Side-chain preferences of a minibinder against a Moraxella lacunata periplasmic protein

The target is a periplasmic protein from Moraxella lacunata, possibly a single domain of it. Its binding site spreads across strands, loops and a short helical stretch, mixing aromatic and methionine side chains with a glycine-rich loop. The binder is a helical miniprotein of 78 residues. All complexes described here are computer models, and every binding outcome is a prediction drawn from them rather than a measurement.

Target sequence: MKALIIIAFFMLLPNTSFAYENPDQKATCYLFKNNKLQKKSACLMQTGGGAGGMYAILTFNNKKYHFETETMTGNYEITYYPNNNLNKPTSVAPYYRDQKTLKILTQKESESRENLLACRKTKDSTLDFCYRSY

Starting binder sequence: MFIFDIIIEILKILVKKDMKEFLEVYKEASKLIKALEKKYAKEPDGKEKIKELQEYQRQIDQLFQEAMMRNPHKIFNQ

The predicted pose of the binder on its target:
């Protein structure tokens, strides 16, 4: 029986997270189901970030919709935390809607428009959420 | 920190002209900010420097958000 136990001393460096916070913003939030608008109202948007990422937390209908965009690897992946539970990260795909018609825009259509909703959708469509700050 | 003032002016130009180069400069700037924040966290008088670095990160993140509105497909499909 060959049992070689190597005790490696890892230098445990505290990872100090330095983050900025923007002033709270007013926004409009939209919740969709099956491509149909279910709820629209004013919401509170809290944003901030640091080196490596940015967050947006939308407080809408007394629920927090928490999104984080990763910015250091070049993939710019967006994570959603259902029920603001940081232990349950879920990927979302970004897409855009027209602010007035709410119609889903292709990438080409969104390039030239100024009045877009920023939208995030889970693969299984359990979340389909859009917002726009003023 | 004078170097970040230069970087921000470069990013302002690139957001309008060259999204690929914008993203490269933005990423490298963020890496540099993070490294400097770690450095100054070890110094007894580094708190003011860290606040200054956080403000630079906020400014380049604002430019990143502008870039997302101008060219959303370029950022999310890279």
């Amino acid at each position: 029986m060959k049992a070689l136990i190597i005790i490696a001393f890892f230098m445990l460096l505290p990872n100090t997270s330095f983050a900025y916070e923007n002033p709270d913003q007013k926004a409009t939030c939209y919740l969709f189901k099956n491509n149909k608008l279910q709820k629209k109202s004013a919401c509170l948007m809290q944003t901030g970030g640091g080196a490596g990422g940015m967050y947006a937390i939308l407080t809408f209908n007394n629920k927090k919709y928490h999104f984080e965009t990763e910015t250091m690897t070049g993939n710019y992946e967006i994570t959603y935390y259902p029920n603001n539970n940081l232990n349950k990260p879920t990927s979302v795909a970004p897409y855009y809607r027209d602010q007035k018609t709410l119609k889903i825009l292709t990438q080409k259509e969104s390039e030239s428009r100024e009045n877009l909703l920023a939208c995030r959708k889970t693969k299984d469509s359990t979340l389909d959420f859009c917002y726009r700050s003023y | 920190m004078f170097i970040f003032d230069i970087i921000i002016e470069i990013l302002k130009i690139l957001v309008k002209k060259d999204m690929k180069e914008f993203l490269e400069v933005y990423k490298e700037a963020s890496k540099l900010i993070k490294a400097l924040e770690k450095k100054y966290a070890k110094e007894p008088d580094g708190k003011e420097k860290i606040k200054e670095l956080q403000e630079y990160q906020r400014q380049i993140d604002q430019l990143f958000q502008e870039a997302m509105m101008r060219n959303p497909h370029k950022i999310f499909n890279q």

Initially, the binder's second helix lies against target Phe18, Thr71, Met72 and Tyr76. Its third helix runs from target Phe18 past Tyr20 and Met54, and its fourth meets target Tyr76, Ile78, Pro94, Tyr96, Gln107 and Glu111. Each variant is made from the best design so far and compared with it, and mutations always refer to the binder.

With Q57E and R70K, both in the third helix, predicted binding is essentially unchanged. Binder Gln57 rests on target Tyr20, Gly50 and Ala51, while glutamate keeps only Gly50 and Ala51. Position 70 merely grazes the target near Glu111, whether arginine or lysine. Both mutations roughly conserve shape, which may explain the tolerance, and the starting design is retained.

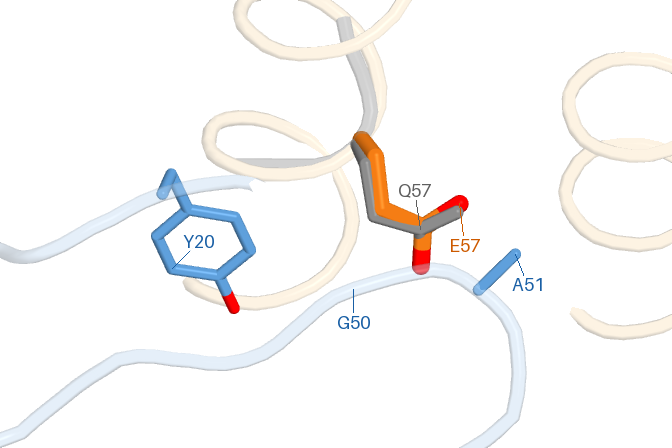
Q57E beside target Tyr20, Gly50 and Ala51, with the old side chain in gray, the new one in orange and target residues in blue. Dashes in these pictures mark polar contacts in a single prediction; the text counts only contacts that most of the models share.

The third-helix pair R58F and D61W also leaves predicted binding about the same. Originally, binder Arg58 and Asp61 both lie against target Tyr20, with the aspartate hydrogen-bonding to it and also touching Met54. The variant docks differently: Phe58 meets target Asn22, Gln25 and Met45, while Trp61 contacts Thr47, Met54 and Ala56 and bonds to the Tyr55 backbone. These new contacts may offset those lost, but the mutations are not kept.

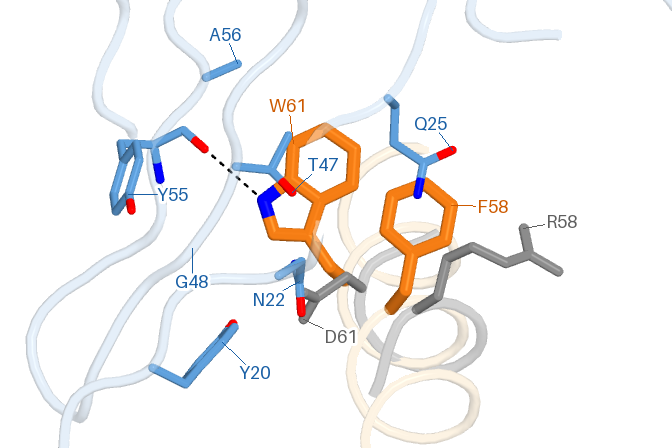
R58F and D61W, with the old binder laid onto the new pose, near target Tyr20, Asn22, Gln25, Thr47, Tyr55 and Ala56.

M68E, late in the third helix, improves predicted binding. The methionine hardly reaches target Tyr96 and Arg120, whereas glutamate lies against the tyrosine, hydrogen-bonds to it and forms a salt bridge with the arginine. A carboxylate complements both a hydroxyl donor and a positive charge, which probably accounts for the gain. This becomes the best design so far.

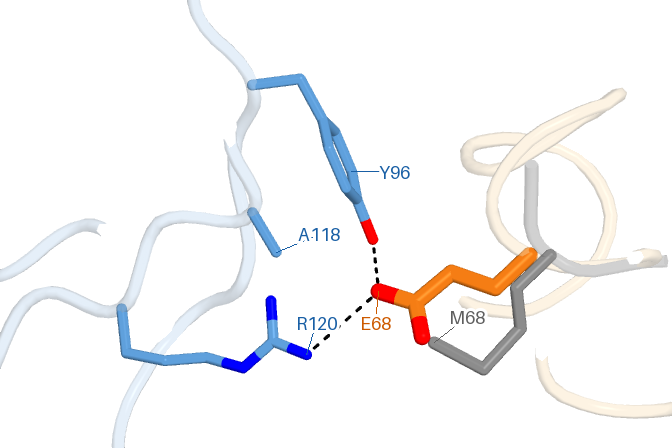
M68E with target Tyr96, Ala118 and Arg120.

Combining L23W and A41Q in the second helix is predicted to destabilize the complex greatly. Binder Leu23 sits against target Tyr76, but the larger tryptophan makes only glancing contact. Gln41 still touches target Phe18, as alanine does. A poor fit of the indole is plausible, although a polar amide beside Phe18 could also contribute.

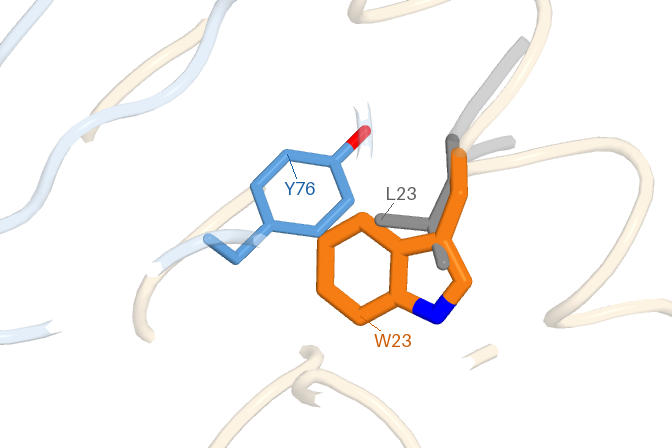
L23W beside target Tyr76.

L23V alone is inferior by the score. Valine still contacts target Tyr76, but it is shorter than leucine and, being branched at the beta carbon, less suited to a helix. Hydrophobic character by itself thus seems insufficient here.

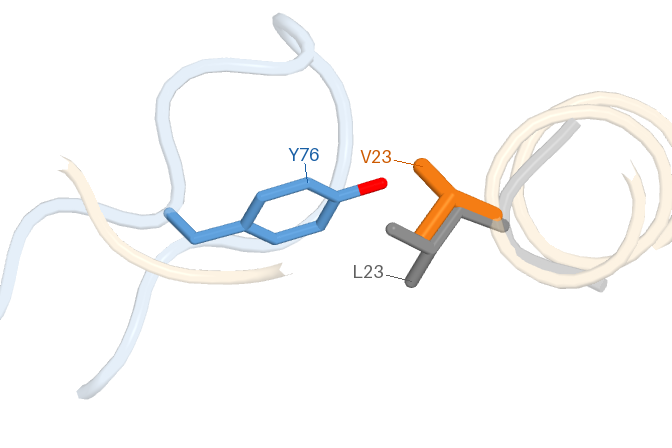
L23V beside target Tyr76.

When L23I is paired with R58Y, predicted binding is sharply reduced. In the parent, binder Leu23 touches target Tyr76, and Arg58 touches target Tyr20 and Asn22. The variant cannot be placed reliably on the target, so there are no new contacts to interpret, and neither mutation can be singled out.

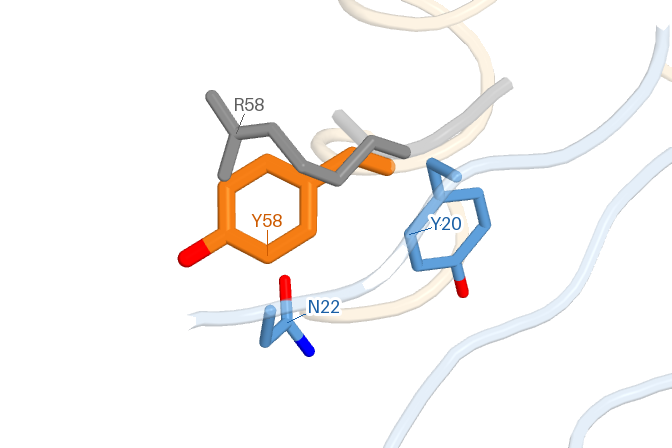
R58Y with target Tyr20 and Asn22.

K27L and S30N, a turn apart in the second helix, are together predicted to stabilize the complex. Binder Lys27 and Ser30 both touch target Met72. Leucine keeps that contact and adds Gly74, while asparagine keeps it and hydrogen-bonds to both the side chain and backbone of target Thr71. A nonpolar partner for methionine and an amide for threonine are each chemically reasonable, though their shares of the gain are unresolved. Both are carried forward.

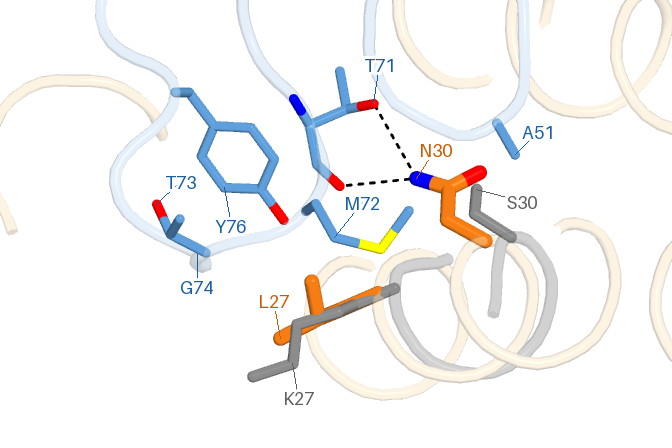
K27L and S30N against target Thr71, Met72, Gly74 and Tyr76.

Predicted binding is improved by N30Q together with A67G. Glutamine preserves the asparagine's hydrogen bonds to target Thr71 and its contact with Met72, and now also nestles against Thr71. Position 67, in the third helix, has no lasting target contact as alanine or glycine. Elsewhere, binder Lys34 and Gln54 gain bonds to the backbones of target Gly50 and Tyr20, respectively, and binder Gln65 reaches target Met54, while a few other contacts lapse. The helices may settle more favorably through either mutation, and both join the best design so far.

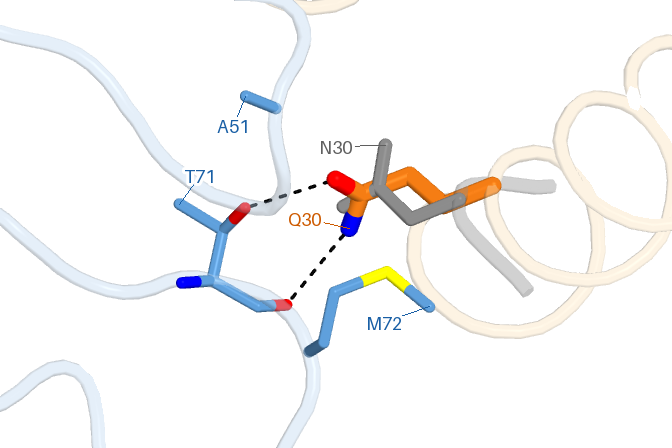
N30Q with target Ala51, Thr71 and Met72.

F64M, in the third helix, reduces predicted binding. Binder Phe64 spans target Met54 and Tyr76, whereas methionine touches only the tyrosine. Some contacts appear elsewhere, but those just gained by binder Lys34, Gln54 and Gln65 disappear. A broad, rigid ring seems to bridge this hydrophobic surface better than a flexible chain.

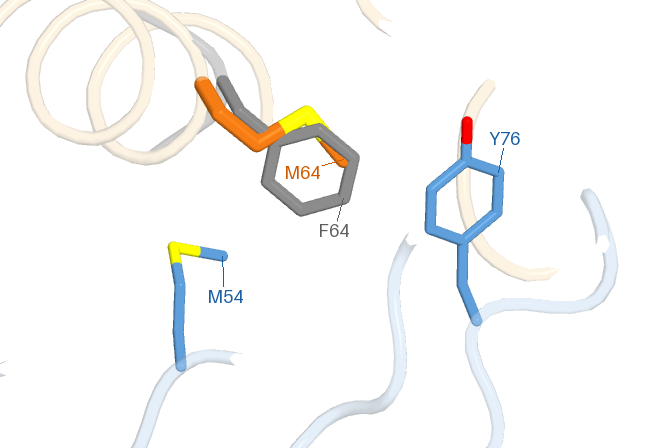
F64M with target Met54 and Tyr76.

The variant carrying E37W and Q54F is inferior by the score. In the second helix, Trp37 leaves the glutamate's place on target Phe18 for Thr16 and Ser17. In the third, Phe54 still touches target Phe18 and Ala19 but cannot make the glutamine's hydrogen bonds to the Tyr20 and Gly50 backbones. Binder Ala41 and Ile50 also lose Phe18. The added aromatic bulk appears to disturb both packing and polar contacts.

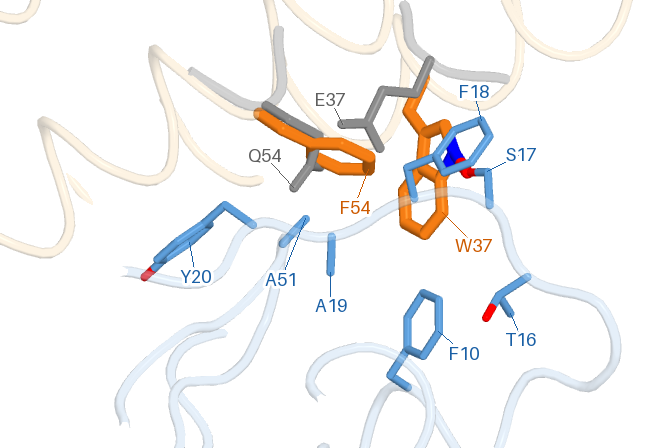
E37W and Q54F near target Thr16, Ser17, Phe18, Ala19 and Tyr20.

The reversion E68M is predicted to destabilize the complex. Methionine bonds to target Tyr96 only through its backbone, giving up the glutamate's side-chain contacts with that residue and the salt bridge to Arg120. Tested singly in both directions, this position favors the carboxylate.

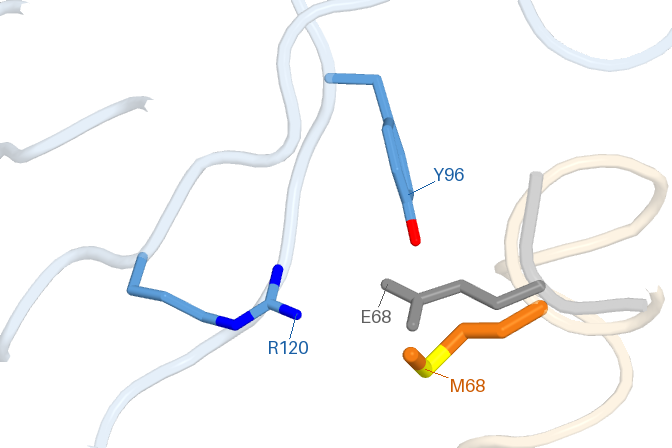
E68M with target Tyr96 and Arg120.

With L27F and I75R, predicted binding falls steeply. Phe27 contacts target Met72, as leucine does. In the fourth helix, Arg75 replaces the isoleucine's nonpolar contact on target Tyr76 with a hydrogen bond to its backbone. The binder shifts, and its Glu68 side chain loses target Tyr96. Either extra bulk or the new charge could cause this displacement.

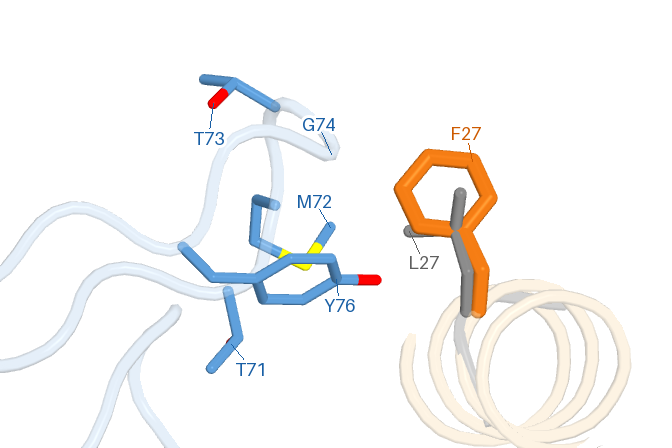
L27F beside target Thr71, Met72, Gly74 and Tyr76.

D61E with F76Y, the latter in the fourth helix, is far inferior by the score. Binder Glu61 keeps the aspartate's contacts with target Tyr20 and Met54, including the hydrogen bond. The new binder tyrosine, like phenylalanine, lies on target Tyr76, Ile78 and Pro94. Hydrogen bonds from binder Gln54 to target Tyr20 and from binder His73 to target Ser110 are lost, but the contacts do not readily explain so large a decline.

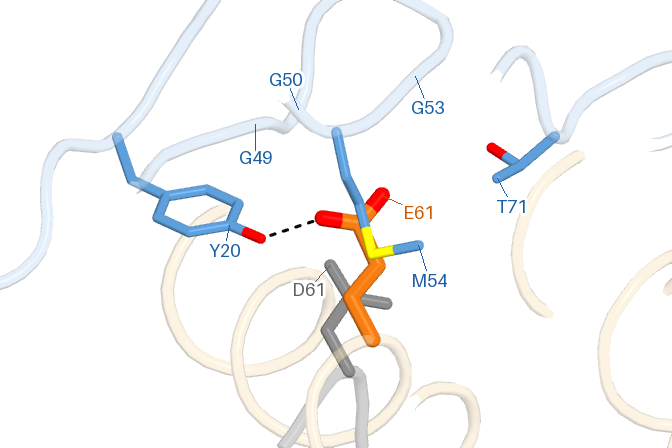
D61E among target Tyr20, Gly50, Gly53 and Met54.

Predicted binding is reduced when E68M is combined with H73F. Position 68 again loses its salt bridge to target Arg120. In the fourth helix, binder His73 touches target Gln107 and bonds to Ser110, whereas phenylalanine finds no steady partner, and binder Phe76 slips off target Tyr76 and Ile78. Since E68M is unfavorable alone, any separate cost of H73F is uncertain.

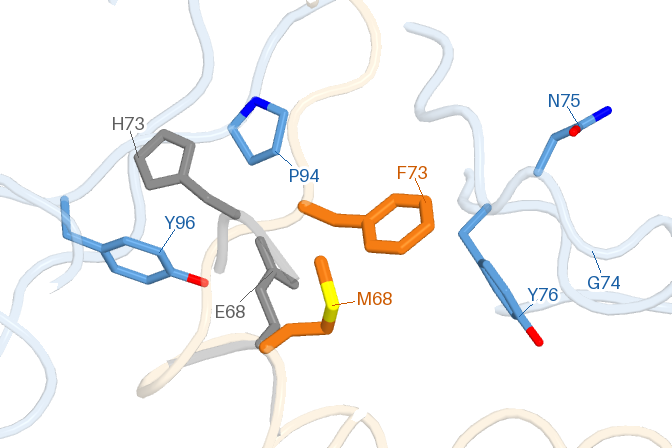
E68M and H73F, with the old binder laid onto the new pose, near target Tyr76, Pro94 and Tyr96.

D61E and F76I together are predicted to destabilize the complex severely. They alter both the aspartate on target Tyr20 and Met54 and the ring on target Tyr76, Ile78 and Pro94, and no dependable binding arrangement emerges. Both variants containing D61E fare very poorly, but each also changes binder Phe76.

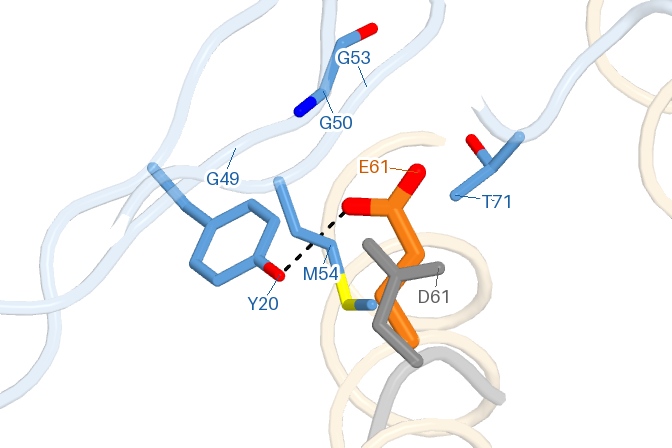
D61E with target Tyr20, Gly49, Gly50 and Met54.

On its own, D61Y greatly reduces predicted binding. The aspartate's contacts with target Tyr20 and Met54 give way to a model too uncertain to read. A large ring probably does not fit where the short carboxylate sits, consistent with the earlier Trp61 variant holding its level only in a different pose and alongside R58F.

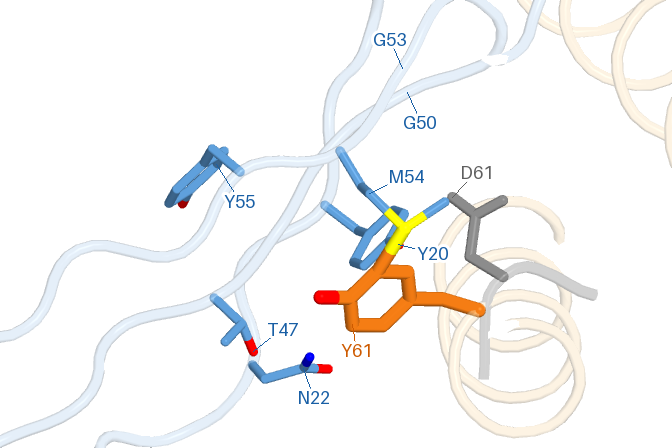
D61Y among target Tyr20, Thr47, Met54 and Tyr55.

The combination of L27K and F76T is inferior by the score. Lys27 no longer holds the leucine's contact with target Met72, and binder Thr76 reaches only target Pro94, leaving Tyr76 and Ile78. Each mutation removes hydrophobic contact, so both may contribute.

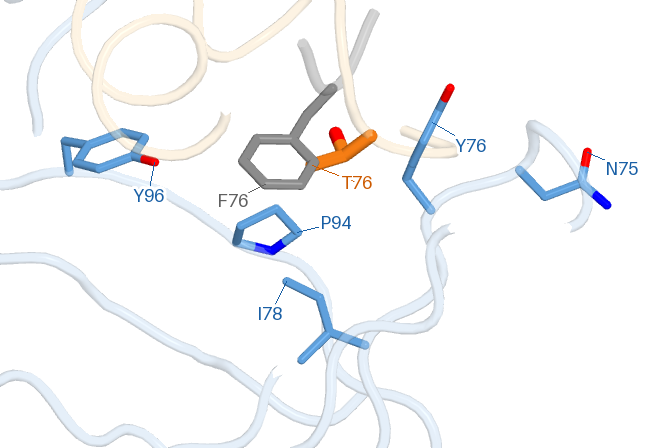
F76T near target Tyr76, Ile78, Pro94 and Tyr96.

F64V with F76Y lowers predicted binding. Binder Val64 keeps target Met54 but loses target Tyr76, the converse of methionine at this position, while tyrosine at binder position 76 again preserves the phenylalanine's contacts. The broken bridge is a likely cause. The decline is milder than when F76Y accompanies D61E, suggesting that the longer acid contributes to that earlier loss.

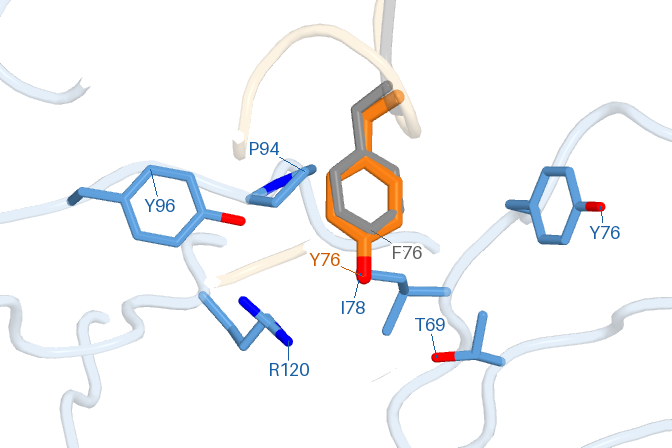
F76Y with target Tyr76, Ile78, Pro94 and Tyr96.

L23G together with D61Y is predicted to destabilize the complex strongly. The binder adopts another pose, in which Gly23 offers target Tyr76 a backbone hydrogen bond in place of leucine's packing, and Tyr61 lies on target Thr47, away from Tyr20 and Met54. D61Y alone causes a large loss, so the effect of the glycine cannot be separated.

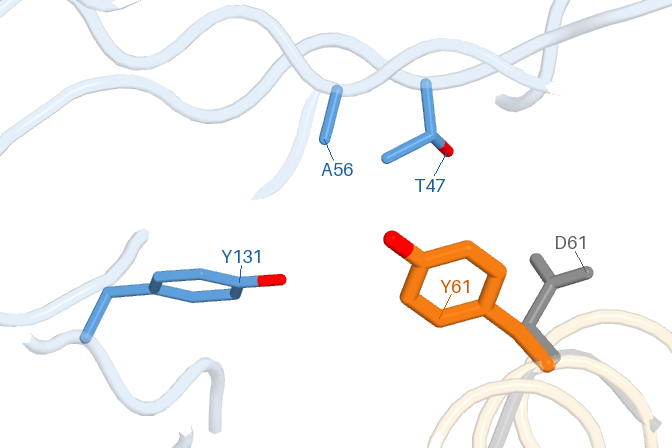
D61Y, with the old binder laid onto the new pose, near target Thr47, Ala56 and Tyr131.

The best design overall is the one reached with N30Q and A67G. Relative to the start it carries K27L, S30Q, A67G and M68E. Its predicted binding is greatly improved, and its interface is modelled with confidence.

Final binder sequence: MFIFDIIIEILKILVKKDMKEFLEVYLEAQKLIKALEKKYAKEPDGKEKIKELQEYQRQIDQLFQEGEMRNPHKIFNQ

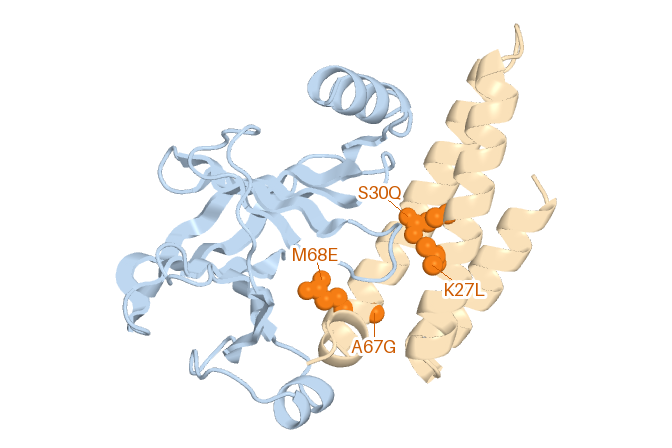
The whole final complex, with the target in pale blue, the binder in pale orange and side chains that differ from the start as orange spheres.

For this target, the predictions favor a hydrophobic cluster around its Tyr76, supported by well-placed polar groups. Single mutations give the firmest guidance: binder position 23 prefers leucine to valine against target Tyr76, position 64 a phenylalanine spanning target Met54 and Tyr76, and position 68 a glutamate engaging target Tyr96 and Arg120. In this pose, position 61 is best served by the short aspartate that bonds to target Tyr20.

Paired mutations give more tentative support to binder Leu27 on target Met72, Gln30 at target Thr71, and Gln54 along the backbone of target Tyr20 and Gly50. The same holds for binder Ile75 and Phe76, which together cover target Tyr76, Ile78 and Pro94. The predictions argue against shrinking these hydrophobic side chains, removing the charge at position 68, or substituting aromatic rings for polar side chains that already make hydrogen bonds. Even a mutation that preserves the visible contacts may lower predicted binding, so length and shape deserve as much attention as chemical class.